The chemical problem at this site on the acyl-coenzyme A thioesterase PaaI from Selenomonadaceae was a mixed surface: aliphatic and aromatic side chains on helices, next to loops bearing charged groups and exposed backbone. A binder had to cover the greasy part while compensating any polar groups it took out of water. The starting point was a helical minibinder of 63 residues.

Target sequence: MKQFNQDNMKSISDYINNFYEDNPFTKHLGVDIVSIDKGNVCVSLTIKHEHTNVYGIAHGGVIMSLCDMAMGAACLSVGKKVVTLDFNINILKSIDMEDVAIVKGIIIHNGRSTVVAECEVFNKDNKLCAKARGTFFVIGRLASE

Starting binder: SKSPEQIDDEDYFDTLEGYFRLFHKLGNKQSAREFLDEMEAIAAKYQLEWMKEIVAELKKELQ

Folding the sequences together gives this model.
């Protein structure tokens, strides 16, 4: 009984993983997709030299990109293809080179035309480093043209 | 006006349509049919024509 639900979620997770693995931007950053559940996504990135700003800490744009990616994947996990309409972030703590950005995206409102998601970023010591919220416009269904 | 339950069920109907599209594309007709059955139950619960039309279209695609 519960085995087919786990198999279904694995198939959904595998599709979303492949969708992002085929994306040159995702590959270039070196993002790892840690987990995908319905409305709940975790991704990570080890901060390397190429991810740092002029001060040697994780570039704010890298943190923003990870949050957008995690929230977008969360939208896919509830069956919806989206584009970003609005995005706000507060970066609360720097993430040093050789540390990790652990990014957790969740669906707040799964609407027909718009989806609202939130995202939290943690370092390897599980300290909150950033919080974001985004509004996404639905352009189709998962796996549709 | 719609109840919170109806809003939640309509949102879930959209999620199920996405899951149907994926599993049909993957050739997993069993799981696709199971998602479609849930969609049909929601359509029947609220008696909404737009839901019934989508369900009917997806049934044809499974053939």
């Amino acid at each position: 009984m519960k085995q087919f639900n786990q198999d279904n979620m694995k198939s959904i997770s595998d599709y979303i993983n492949n969708f992002y693995e085929d994306n040159p931007f995702t590959k270039h950053l070196g993002v790892d997709i840690v987990s995908i559940d319905k409305g709940n996504v975790c991704v990570s990135l080890t901060i390397k030299h190429e991810h740092t700003n002029v001060y040697g800490i994780a570039h704010g744009g890298v943190i923003m990109s990870l949050c957008d990616m995690a929230m977008g994947a969360a939208c896919l996990s509830v069956g919806k293809k989206v584009v970003t309409l609005d995005f706000n972030i507060n970066i609360l703590k720097s993430i040093d080179m050789e540390d990790v950005a652990i990014v957790k995206g969740i669906i707040i409102h799964n609407g027909r035309s718009t989806v609202v998601a939130e995202c939290e970023v943690f370092n390897k010591d599980n300290k909150l480093c950033a919080k974001a919220r985004g509004t996404f416009f639905v352009i189709g269904r998962l796996a549709s043209e | 006006s719609k109840s919170p339950e109806q809003i939640d069920d309509e949102d879930y109907f959209d999620t199920l349509e996405g899951y149907f599209r994926l599993f049909h594309k993957l050739g997993n007709k069993q799981s696709a049919r199971e998602f479609l059955d849930e969609m049909e139950a929601i359509a029947a619960k609220y008696q909404l024509e737009w839901m019934k039309e989508i369900v009917a279209e997806l049934k044809k695609e499974l053939q």

All structures and binding effects described here came from computation rather than experiment. Each trial mutated the best binder so far, called the reference.

## Trial 1: G18E and K59R

Gly18, in the binder's first helix, only grazed target Gly79, Arg141 and Leu142, and Lys59, in the third, had no lasting contact. With G18E and K59R, the design came out ahead in the prediction and became the reference.

Glu18 lay against target Gly79 and formed a salt bridge with Arg141, while binder Lys25 gained hydrogen bonds to target Tyr15 and the Ala143 backbone. Since binder Arg59 stayed off the interface, the new charge pair was the likelier cause, though it was not tested alone.

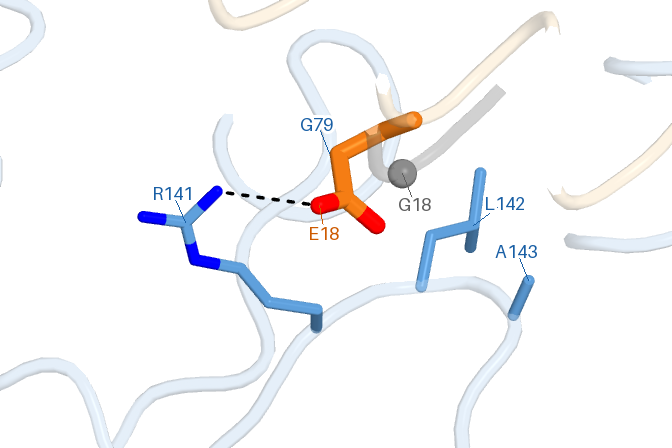
G18E beside target Gly79, Arg141, Leu142 and Ala143, with the old side chain gray, the new one orange and target residues blue. In every panel, a dashed line is a polar contact in that particular model; the discussion ignores those that don't recur across predictions.

## Trial 2: T15W and D37Q

T15W replaced a first-helix threonine that touched target Lys38 and Val78 and hydrogen-bonded to Asn110 and the Val78 backbone. D37Q changed a noncontacting residue in the second helix. The variant was predicted to bind far worse and could not be placed reliably on the target. An indole probably could neither fit the threonine's space nor reproduce its hydrogen bonds.

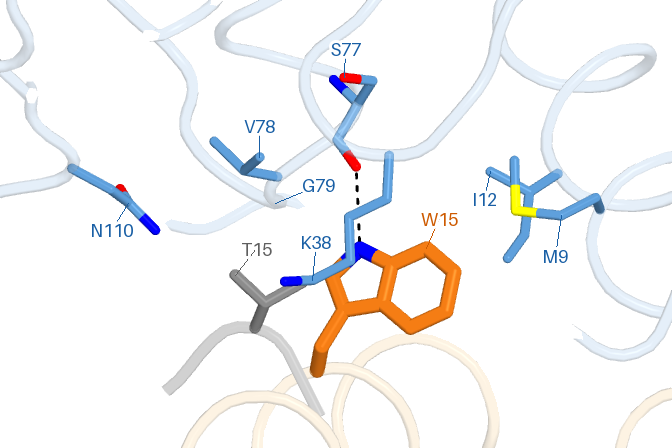
T15W with target Lys38, Val78 and Asn110.

## Trial 3: D11N and E18A

Two first-helix acids were neutralized: D11N, where aspartate rested on target Asn110, and E18A, where glutamate paired with target Arg141. This design came out behind in the prediction. Binder Asn11 added a hydrogen bond to the backbone of target Asn110, but Ala18 reached only target Gly79. Losing the salt bridge plausibly outweighed the gain.

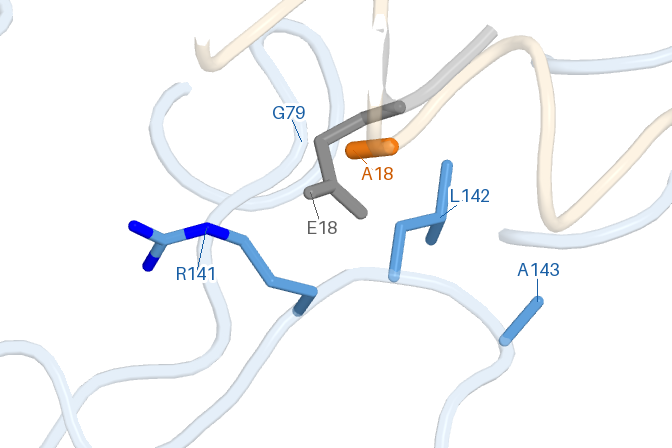
E18A near target Gly79 and Arg141.

## Trial 4: F23I and F35Y

Binder Phe23, in the first helix, covered target Asn8, Ser11 and Ile12, while Phe35, in the second, met target Phe4 and Asn8. Together, F23I and F35Y were predicted to make it bind worse. Ile23 just brushed target Ser11, and Tyr35 hydrogen-bonded to the backbone of target Asn8 but left Phe4. The polar gain apparently did not repay the lost packing.

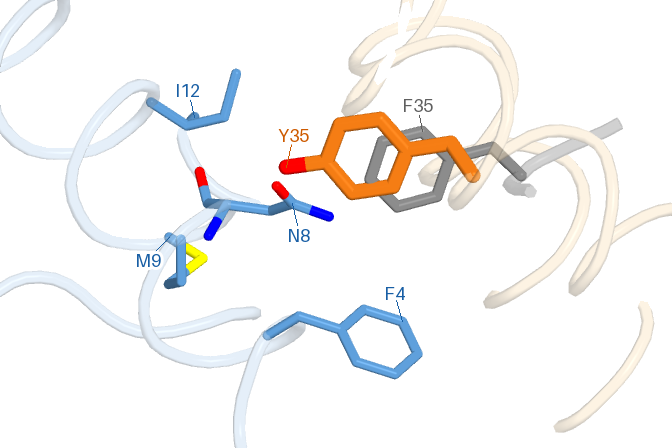
F35Y among target Phe4, Asn8, Met9 and Ile12.

## Trial 5: D11P and E18Y

D11P altered the aspartate beside target Asn110, and E18Y the glutamate paired with target Arg141. The prediction put this variant far behind. Pro11 kept its contact, and Tyr18 spread over target Val78, Gly79, Leu142 and Ala143, but the salt bridge vanished, as did the hydrogen bonds of binder Thr15. The ring may have displaced these polar interactions, and proline may also have disturbed the helix.

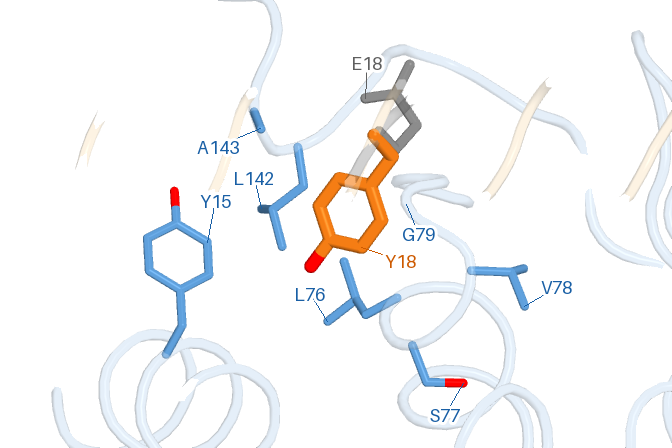
E18Y with target Val78, Gly79, Leu142 and Ala143.

## Trial 6: D14E and F35W

D14E lengthened a first-helix acid that formed salt bridges with target Lys80 and Arg141, and F35W enlarged the ring against target Phe4 and Asn8. The result was predicted to bind worse. Glu14 held no steady contact, Trp35 retained only target Asn8, and binder Thr15 lost its hydrogen bonds. Preserving charge and aromaticity seemed insufficient when the geometry changed.

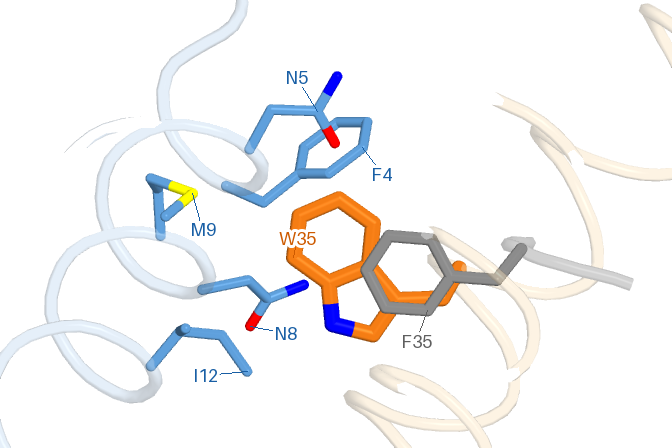
F35W near target Phe4, Asn8 and Ile12.

## Trial 7: F23L and A41N

F23L replaced the ring lying over target Asn8, Ser11 and Ile12, and A41N changed a second-helix residue without a target partner. The variant came out about level in the prediction, so the reference stayed. Leu23 still touched target Ile12, Asn41 made no contact, and binder Leu16 picked up target Phe4. In this pose, leucine perhaps preserved enough hydrophobic contact.

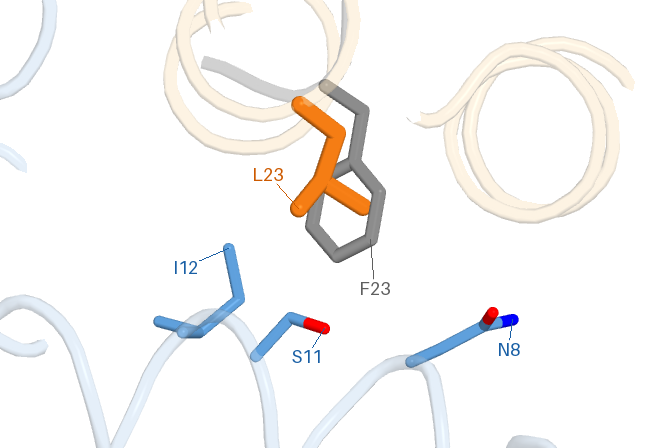
F23L beside target Asn8, Ser11 and Ile12.

## Trial 8: T15Y and L22I

T15Y removed the threonine bonded to target Val78 and Asn110, while L22I reshaped a first-helix leucine resting on target Ile12 and Tyr15. The pair came out far behind in the prediction, with no dependable binding geometry. Crowding by a ring at binder position 15 would fit the tryptophan result, although isoleucine's branching could have contributed.

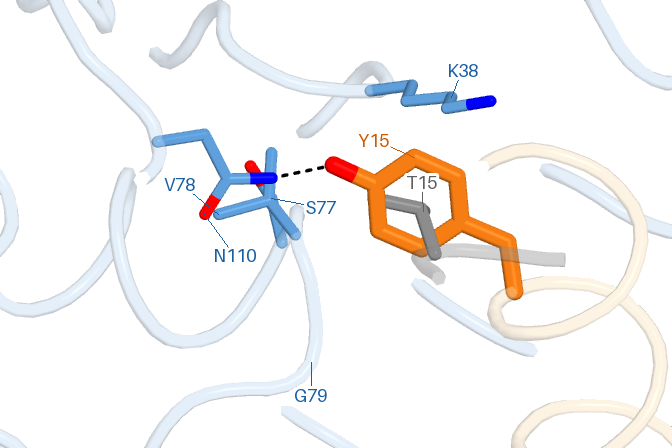
T15Y with target Lys38, Val78 and Asn110.

## Trial 9: D11E and E34D

Binder Asp11 leaned on target Asn110, and Glu34, in the second helix, skimmed target Asn8. Carrying D11E and E34D, the design was predicted to bind better, and both mutations were kept.

Glu11 added a hydrogen bond to the backbone of target Asn110, while Asp34 had no stable contact. The longer reach may have helped, but Asn11 had made such a bond in a losing design, and neither mutation was isolated.

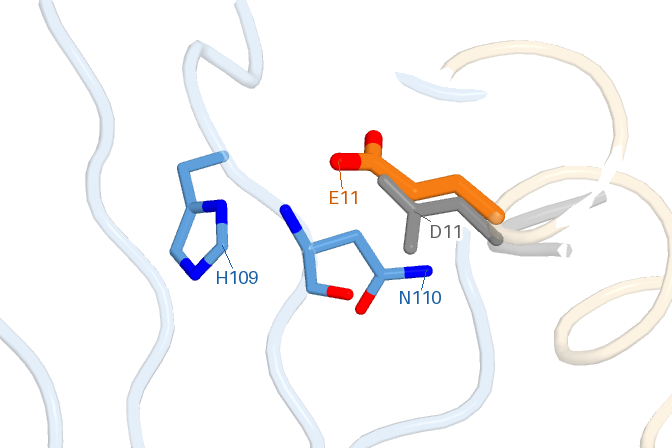
D11E next to target His109 and Asn110.

## Trial 10: E11K and E18A

E11K reversed the charge of the residue bonded to target Asn110, and E18A removed the carboxylate facing target Arg141. Predicted binding was far worse. The binder adopted a different pose, with Lys11 grazing target Asp37 and Ala18 on target Val34. Giving up two acids and adding a lysine probably made it a poor match for the original site's basic residues.

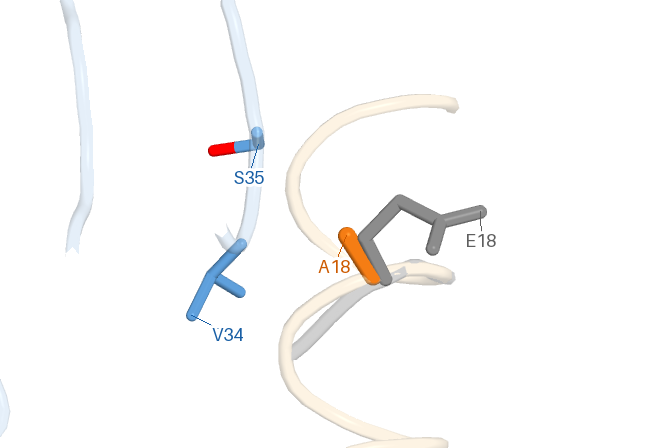
E18A near target Val34 and Ser35, with the old binder laid onto the new pose.

## Trial 11: I54R

The single mutation I54R changed a third-helix isoleucine with no persistent target contact. It came out ahead in the prediction and was carried forward.

Arg54 made no steady contact either, yet the pose shifted. Binder Glu18 now met target Leu142, and binder Tyr19 reached target Tyr15 and hydrogen-bonded to the Leu76 backbone. Binder Glu11 and Asp14 released target Asn110 and Lys80, respectively. The effect was presumably indirect, and the contacts did not reveal how arginine caused it.

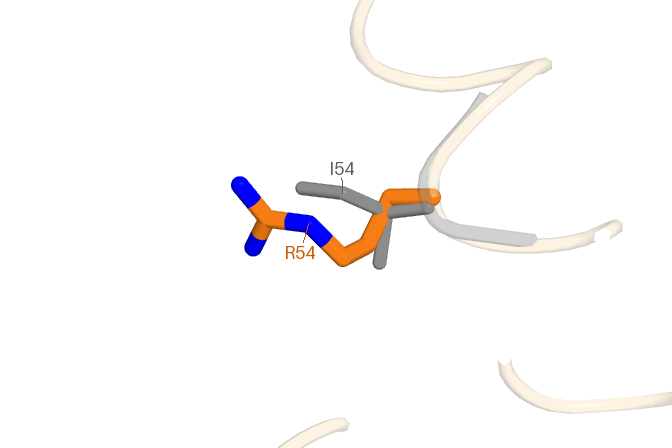
I54R, with the old binder laid onto the new pose and no target residue near enough to draw.

## Trial 12: F35N and D37F

In the shifted reference, binder Phe35 sat on target Asn8, Ser11 and Ile12, whereas binder Asp37 had no partner. The F35N and D37F variant was predicted to bind far worse. No trustworthy pose emerged. A small amide likely could not replace the ring's packing, and a phenylalanine two positions along offered no apparent rescue.

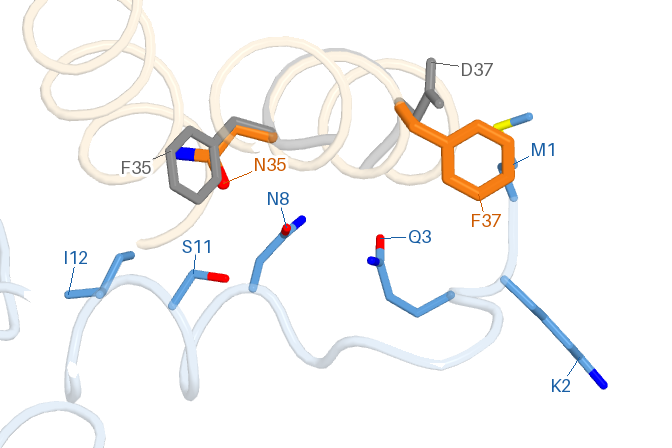
F35N and D37F laid onto the earlier pose, with target Asn8, Ser11 and Ile12.

## Trial 13: L16R

L16R put a charge in the first helix where leucine had lightly touched target Asn8 and Ile12. It came out far behind in the prediction, leaving the binder's placement uncertain. Such light contacts hardly explained the loss, but a long, charged side chain may have disrupted the surrounding hydrophobic packing.

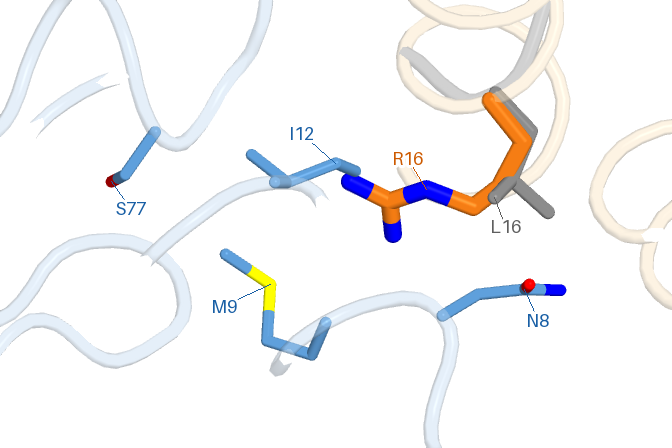
L16R laid onto the earlier pose, near target Asn8, Met9, Ile12 and Ser77.

## Trial 14: T15Q and A41V

Binder Thr15 still nestled against target Val78 and bonded to its backbone, and binder Ala41 remained off the interface. With T15Q and A41V, the design was predicted to bind far worse and had no convincing pose. Glutamine can form hydrogen bonds too, which suggested that threonine's compact shape mattered, though valine's part was unresolved.

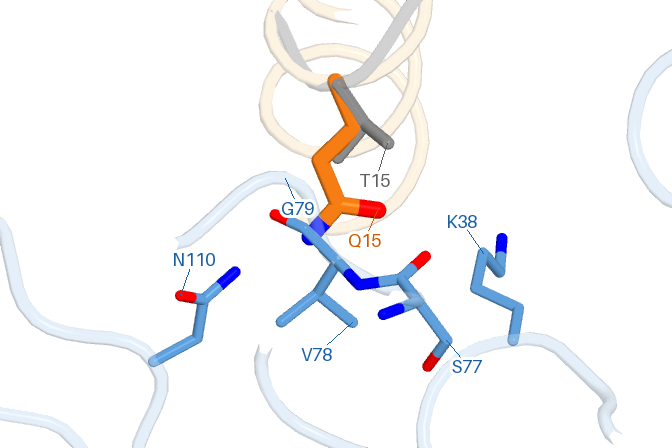
T15Q laid onto the earlier pose, beside target Lys38, Val78 and Asn110.

## Trial 15: F23L

F23L was made alone, with the binder's ring now resting on target Tyr15. In the prediction it fell far behind, and no reliable complex formed. The same mutation had been tolerated alongside A41N, when this position faced target Ile12. The shifted pose seemed to depend more on the phenyl ring, perhaps for aromatic packing.

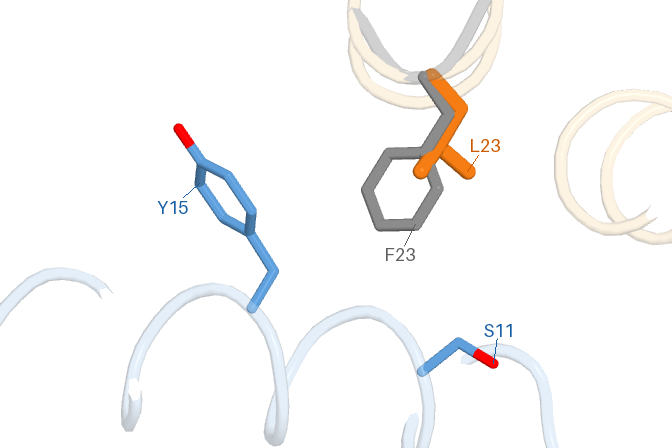
F23L laid onto the earlier pose, with target Ser11 and Tyr15.

## Trial 16: F23Y and A41L

F23Y added a hydroxyl to the ring touching target Tyr15, and A41L enlarged the noncontacting alanine. This combination was predicted to bind far worse, without a well-defined pose. The hydroxyl may have been costly to bury, or leucine may have upset the binder's own packing.

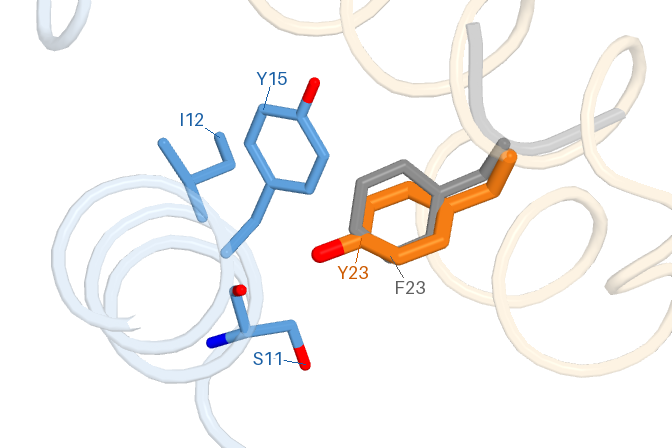
F23Y laid onto the earlier pose, near target Ser11, Ile12 and Tyr15.

## Trial 17: E18N and E38D

E18N replaced the glutamate that paired with target Arg141 and bonded to the Leu142 backbone. E38D shortened a second-helix acid hydrogen-bonded to target Asn8. The variant came out far behind in the prediction. The binder relocated, putting Asn18 on target Val34 and Ser35 and leaving Asp38 unengaged. The shorter side chains probably could not maintain the original polar anchors.

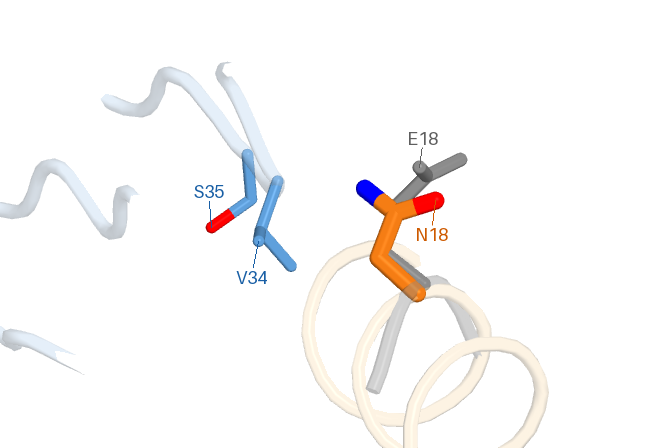
E18N near target Val34 and Ser35, with the old binder laid onto the new pose.

## The resulting design

The best design was the reference from trial 11, carrying D11E, G18E, E34D, I54R and K59R. It was predicted to bind far better than the start, with a confidently modelled interface.

Final binder: SKSPEQIDDEEYFDTLEEYFRLFHKLGNKQSARDFLDEMEAIAAKYQLEWMKERVAELRKELQ

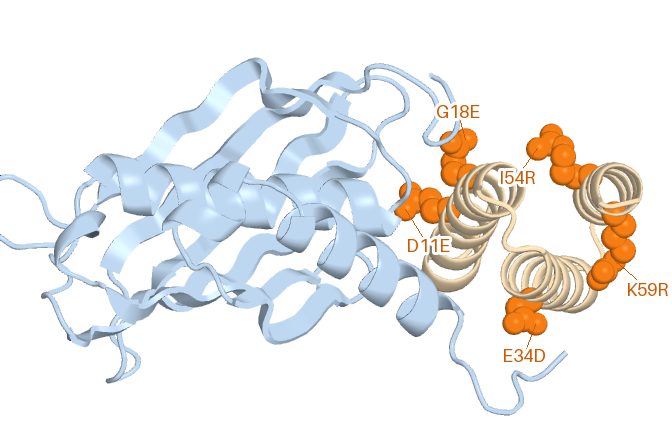
The whole final complex, with the target pale blue, the binder pale orange and side chains that differ from the start as orange spheres.

## What this target wants from a binder

The predictions favored two polar anchors on the binder's first helix: a compact threonine at position 15 for the backbone of target Val78, and a glutamate at 18 for target Arg141 and the Leu142 backbone. Beside them, binder Tyr19, Leu22, Phe23 and Phe35 made a largely aromatic face over target Ile12, Tyr15 and Leu142. At the rim, binder Asp8, Lys25 and Glu38 met target Lys38, Glu145 and Asn8, respectively, though none was tested alone.

The clearest things to avoid were arginine at binder position 16 and, in the final pose, leucine at 23. Paired mutations also argued against enlarging Thr15, removing the charge at 18 or replacing Phe35. Position 54 showed that a residue outside the interface could shift the modelled pose, so a mutation tolerated in one reference needed checking again in the next.